# Minibinder mutants against a glyoxalase-family protein

The target was a bacterial glyoxalase/fosfomycin resistance/dioxygenase domain-containing protein.

Target sequence: MFIVSLPIEDRSRSHAFYRSLGLRPVGPLAEDGLPEPLQFDLSEGARLMLVPKGGFGWVTGNRPVAPHGTSECLLGLSAPSEDALDDLVHRAQQAGAELVMKPAHRPWGYTAVVADPDDHAWMITVVPQNGAGSSSAS

Starting minibinder, 92 residues: PPRLKLTPRYRRILKIVAKKFNAKGFKADPNNVQLLADMVEVGVEMMKDLGTYDEDASDEELAESVEFIVGMNRGDDSPRMKKVWAALLGKN

Predicted structure:
Amino acid sequence: MFIVSLPIEDRSRSHAFYRSLGLRPVGPLAEDGLPEPLQFDLSEGARLMLVPKGGFGWVTGNRPVAPHGTSECLLGLSAPSEDALDDLVHRAQQAGAELVMKPAHRPWGYTAVVADPDDHAWMITVVPQNGAGSSSAS
Amino acid sequence: PPRLKLTPRYRRILKIVAKKFNAKGFKADPNNVQLLADMVEVGVEMMKDLGTYDEDASDEELAESVEFIVGMNRGDDSPRMKKVWAALLGKN
């Protein structure tokens, strides 16, 4: 299993945000009905884990949490169409995302970049059904 | 009441967990059986969810894993973790 762990300030806020993007919560539930730790399915064999900022050092050997407004990585989500991408960006913004790069056609496809409420950056890209440079096999 | 059944093994693990936190300067009361049971329960639940729970592990190995998992949940806003960490930090 592949797990991406990100530090967060507010578990309920992050739960609402990733639910609004259509991600499915997984893992054992705490008394309040939310997973503890907060986890979402990303894809087959991949999970997003959202670790309280106060505990993140415990799992990183006391490395400090990155300052707000910085990015060490850029995480990817795909959308099946340009309309789906535009809708996803709109829902992310309504749920508290910052729009870092507006939806536009770029050399790697139709893309946008949003930052979640804890400043973690996500690139959303349209995944072509028949990608550039490939031949139809079926 | 605790949801974890407190076998003699788990009672030994609770004591080791308290010692591990106290060695790091926290305030784990070894007589607060309910609090320590909540810690062990969180640790066991997460290990089972991840598929890493090993009932053949030593008491020390299980207690170390519980300490790690409780530590990573420091600042979690669930009622259980709020109570656990308030007590470990000596807050009223």

The target's site combined a hydrophobic patch (P37, M49, V51, W58, V59), acidic loop residues (E31, D32, E36) and two arginines (R11, R47). All structures here were predicted, and the binding outcomes were computed from them rather than measured. Each mutant was compared with its parent, the best design up to that point. Below, residues belong to the binder unless marked as the target's.

## 1. K83→R

With K83→R, the complex was predicted to be more stable. The lysine in helix 4 had no steady partner, whereas arginine formed a salt bridge with target E31, probably helped by its longer reach and broad charged tip. This mutant became the parent.

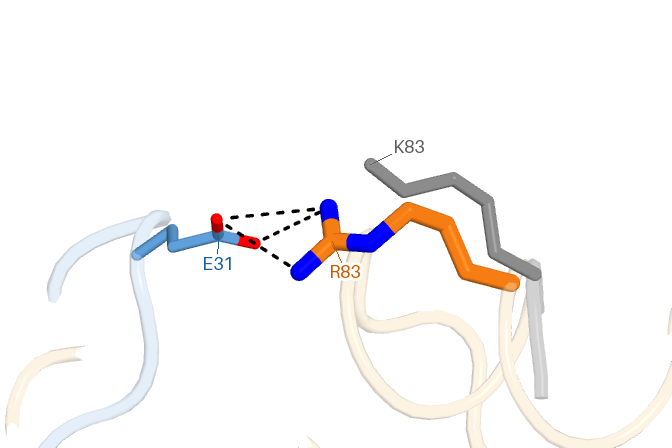
K83→R beside target E31, with the old side chain gray, the new one orange and the target blue. Here and below, any dashes link polar atoms that lie close in one sampled model; the description keeps to bonds found in a majority of the models.

## 2. D76→F

For predicted binding, D76→F was detrimental. The loop aspartate had formed a salt bridge with target R11 while lying near the like-charged target E36. Phenylalanine rested against target R11, P37, L38, V51 and P52, but a bulky ring apparently suited this partly charged spot poorly.

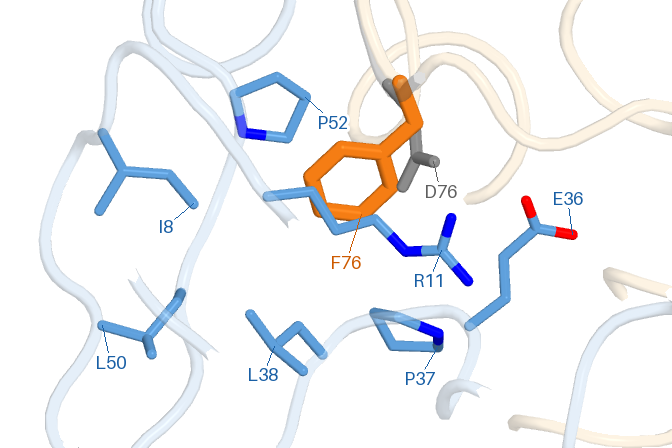
D76→F among target R11, E36, P37, L38 and P52.

## 3. R74→I

Modelled engagement of the target waned with R74→I. This loop position kept its backbone hydrogen bond to target G55, but its packing moved from target G54 to target W58, which lost contact with binder W85. Branching close to the backbone may have fitted the loop less well.

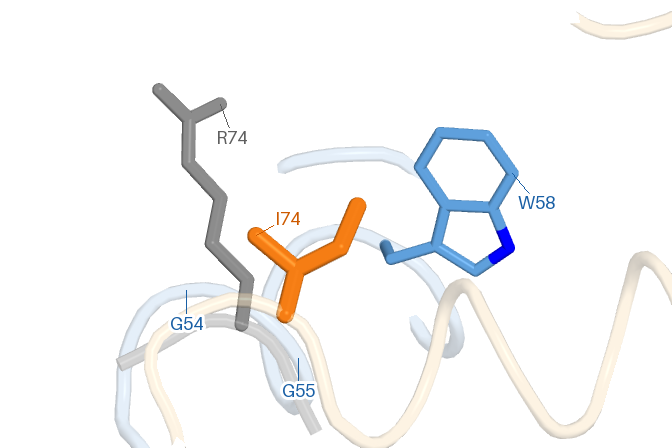
R74→I near target G54, G55 and W58.

## 4. K24→S and M72→Y

In the mutant with K24→S and M72→Y, predicted recognition of the target was poorer. In helix 1, serine gave up the lysine's contact with target W58. In helix 3, tyrosine still lay against target M49, V51 and V59, but traded contact with target P37 for a hydrogen bond to target S5. Either loss of packing could have been responsible.

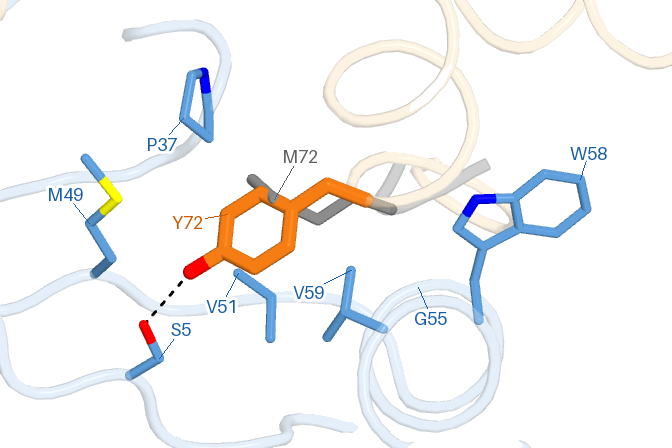
M72→Y with target S5, P37, M49, V51 and V59.

## 5. D76→S

D76→S appeared beneficial to computed binding. Serine lost the salt bridge to target R11 and the packing against target P52, but hydrogen-bonded to target E36. Replacing repulsion between two carboxylates with a hydrogen bond probably outweighed those losses. The mutation was carried forward alongside K83→R.

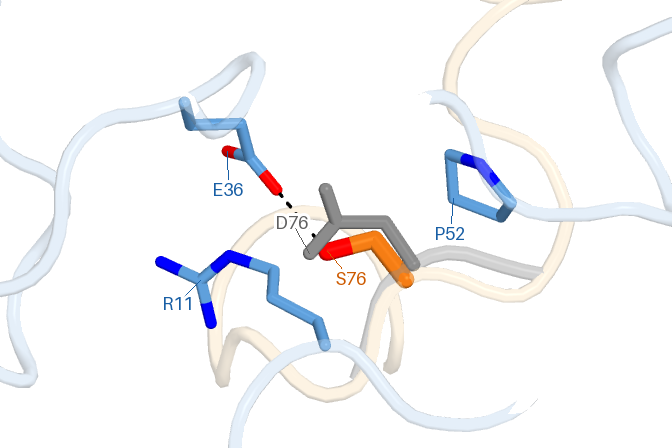
D76→S with target R11, E36 and P52.

## 6. D49→S

Once the binder acquired D49→S, the modelled complex was far less stable. From helix 2, aspartate had made a salt bridge with target R47, hydrogen-bonded to target Q39 and leaned on target P28. Serine managed only hydrogen bonds to target R47, and both M72 and S76 also lost a target contact. A short, neutral side chain apparently could not sustain this network.

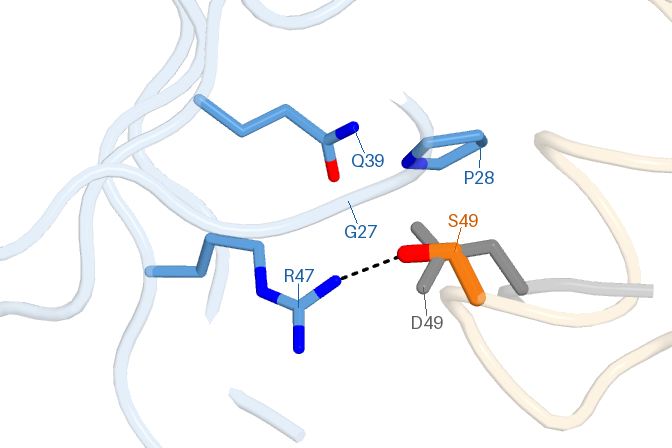
D49→S facing target P28, Q39 and R47.

## 7. S76→Q

As far as predicted binding went, S76→Q was harmful. Glutamine hydrogen-bonded to target R11 instead of target E36 and pressed against both, as well as target P52. Neighbouring D77 lost its packing with target R11 and its bond to the backbone of target S12, suggesting that the longer side chain crowded the loop.

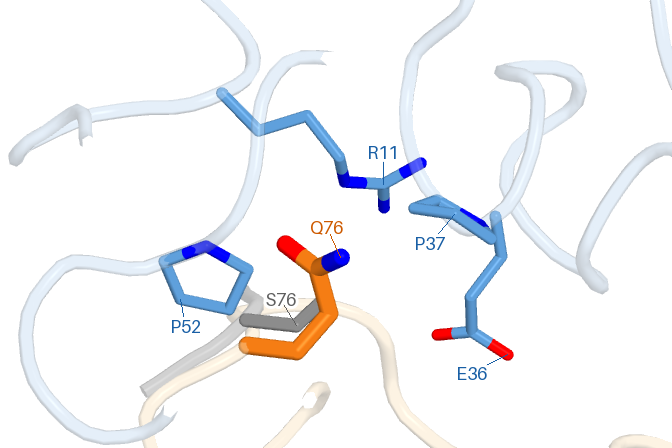
S76→Q among target R11, E36, P37 and P52.

## 8. M46→T and F68→I

With M46→T and F68→I together, computed engagement of the target intensified. Threonine in helix 2 kept contact with target P37 but no longer reached target M49. In helix 3, phenylalanine had rested on target V59, which isoleucine only grazed. Target W58 gained binder E67 as a neighbour and lost binder W85. These contacts did not readily explain the gain, and neither mutation could be credited alone. Both entered the parent.

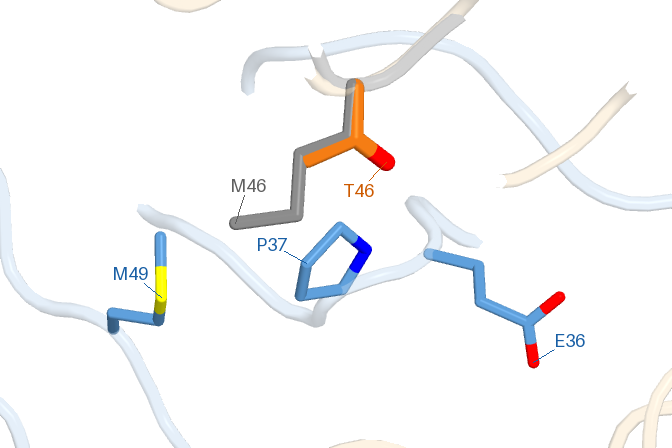
M46→T near target E36, P37 and M49.

## 9. E67→L

E67→L seemed inconsequential for predicted binding and was not kept. Both side chains lay against target W58 from helix 3, so the ring probably needed only nearby aliphatic carbons, which either could supply.

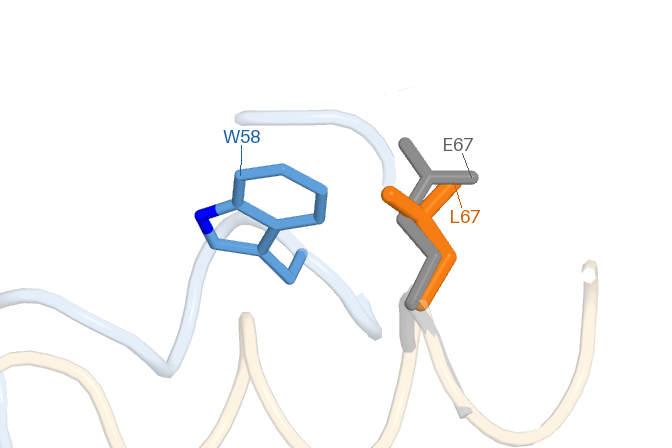
E67→L beside target W58.

## 10. T46→F and S76→Y

The mutant carrying T46→F and S76→Y was predicted to recognise the target less well. Phenylalanine added contact with target M49. Tyrosine spread over target R11, E36, P37, L38 and P52, replacing serine's hydrogen bond with bonds to the backbone of target L38 and L50. Meanwhile, R74 and D77 lost contacts. Extra bulk may have displaced the loop, although this mutant could not separate the two mutations.

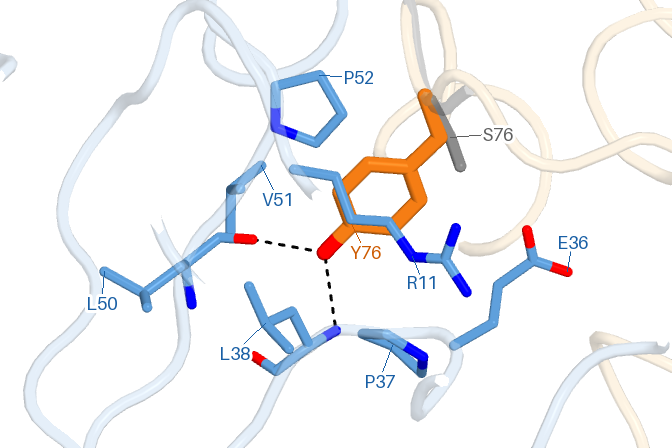
S76→Y among target R11, E36, L38, L50 and P52.

## 11. R74→P

With R74→P, the complex was expected to be less stable. Proline touched target G54 and G55, but the backbone hydrogen bond to the latter disappeared, as did the contacts of S76 and M81 with target E36. Proline has no amide hydrogen and restricts the backbone, either of which could have disturbed the loop.

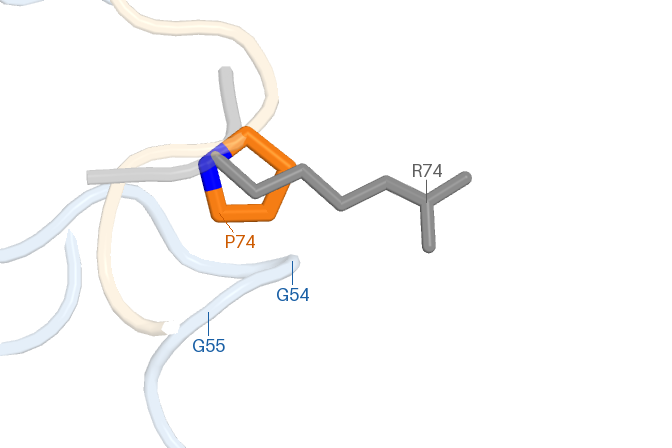
R74→P against target G54 and G55.

## 12. G71→R

For modelled binding, G71→R was unfavourable. The helix 3 glycine had only brushed target G55 and W58. Arginine settled against that tryptophan, while F21 and E67 lost touch with it and M72 left target V51. The large side chain probably wedged the surfaces apart.

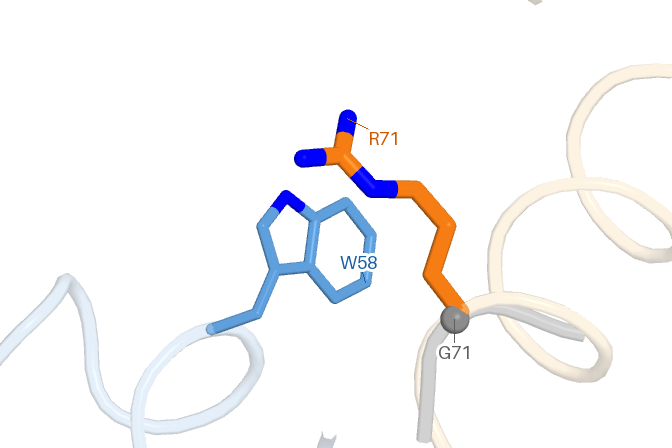
G71→R next to target W58.

## 13. R74→Y

Predicted engagement persisted essentially unchanged with R74→Y, and the parent kept arginine. Tyrosine preserved both the packing against target G54 and the backbone bond to target G55. Isoleucine and proline had each lost one of these, suggesting that the pair mattered more than charge.

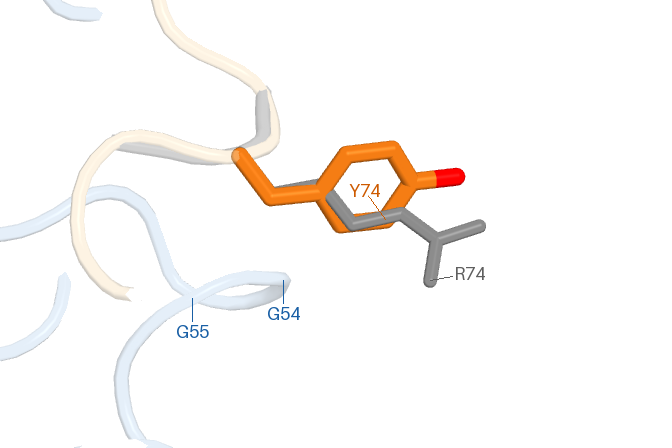
R74→Y beside target G54 and G55.

## 14. I68→L

In the I68→L mutant, computed recognition was about the same, so isoleucine stayed. Both isomers only skimmed target W58 and V59, which may explain why their shape mattered little. W85 regained contact with target W58 without evident benefit.

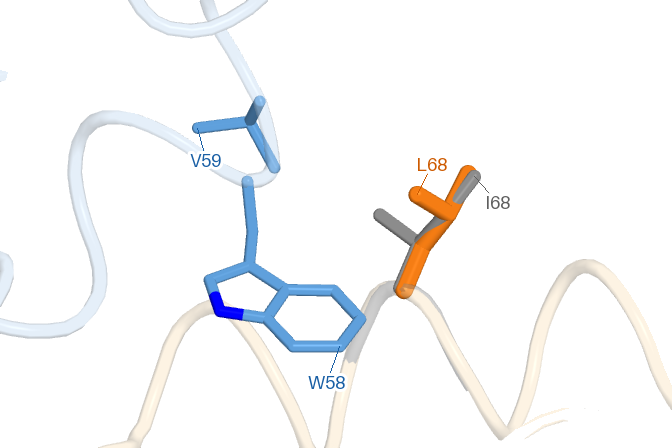
I68→L near target W58 and V59.

## 15. S76→Y

S76→Y alone appeared detrimental to predicted binding. Tyrosine again exchanged the hydrogen bond to target E36 for broad packing and backbone bonds. As in mutant 10, R74 left target G54, and D77 lost its packing with target R11 and its bond to the backbone of target S12. Tyrosine was thus sufficient for a decline, probably through crowding, while the effect of T46→F remained unknown.

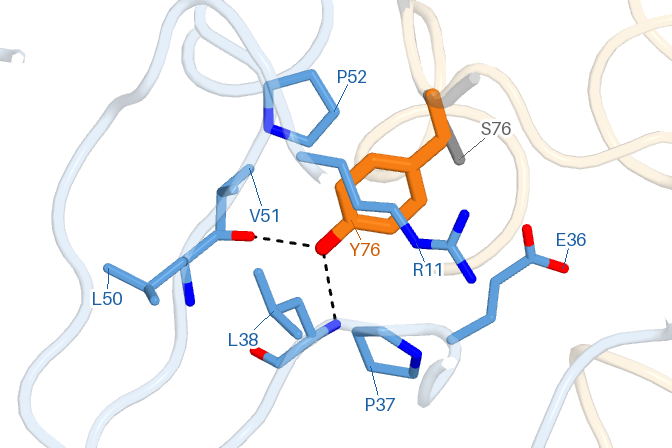
S76→Y with target R11, E36, P37, L38 and L50.

## 16. D77→L

With D77→L, the modelled complex was about as stable as before, and the parent was retained. The loop aspartate had formed a salt bridge with target R11 and hydrogen bonds with target S12, whereas leucine found no lasting partner. Relief of repulsion from target D10 and D32 may have offset the loss.

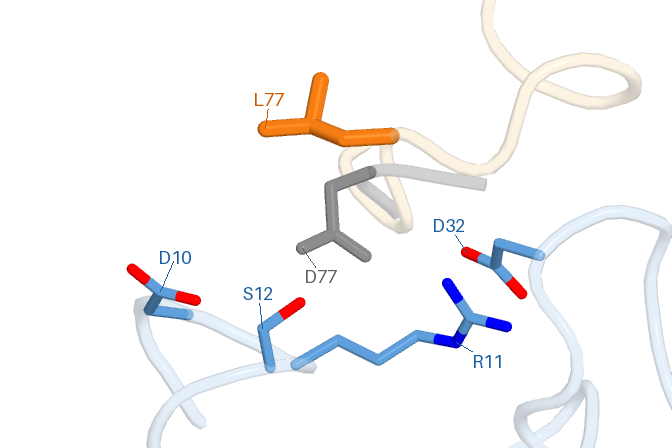
D77→L near target D10, R11, S12 and D32.

## Final design and target preferences

The best design was mutant 8, carrying M46→T, F68→I, D76→S and K83→R. It was predicted to bind far better than the start, and its interface was modelled with confidence.

Final sequence: PPRLKLTPRYRRILKIVAKKFNAKGFKADPNNVQLLADMVEVGVETMKDLGTYDEDASDEELAESVEIIVGMNRGSDSPRMKRVWAALLGKN

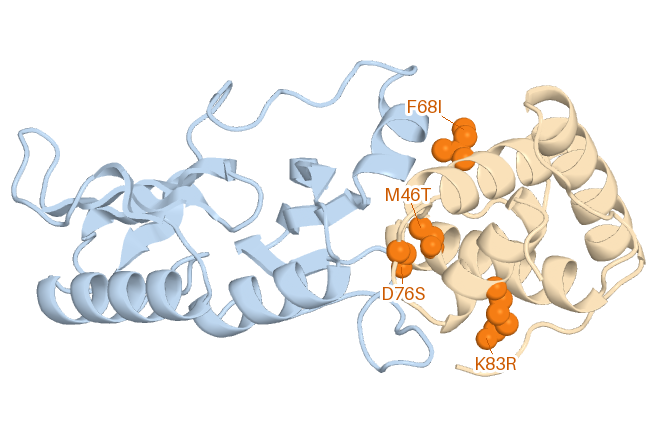
The final complex, with the target pale blue, the binder pale orange and the side chains that differ from the start as orange spheres.

The predictions favoured matched charges: above all, aspartate at 49 facing target R47 and Q39, and also arginine at 83 facing target E31. At 76 they favoured a small, neutral hydrogen-bond donor, which joined S78 and R80 around target E36. Position 74 accepted arginine or tyrosine, both of which kept the contacts with target G54 and G55.

On the hydrophobic patch, the preferred design placed F21, K24 and F26 around target W58, and M72 against target P37, V51 and V59. The smaller T46 and I68 were favoured as a pair, while 67, 68 and 77 each tolerated leucine. The predictions argued against serine at 49, larger side chains at 76, isoleucine or proline at 74, arginine at 71, and serine at 24 combined with tyrosine at 72.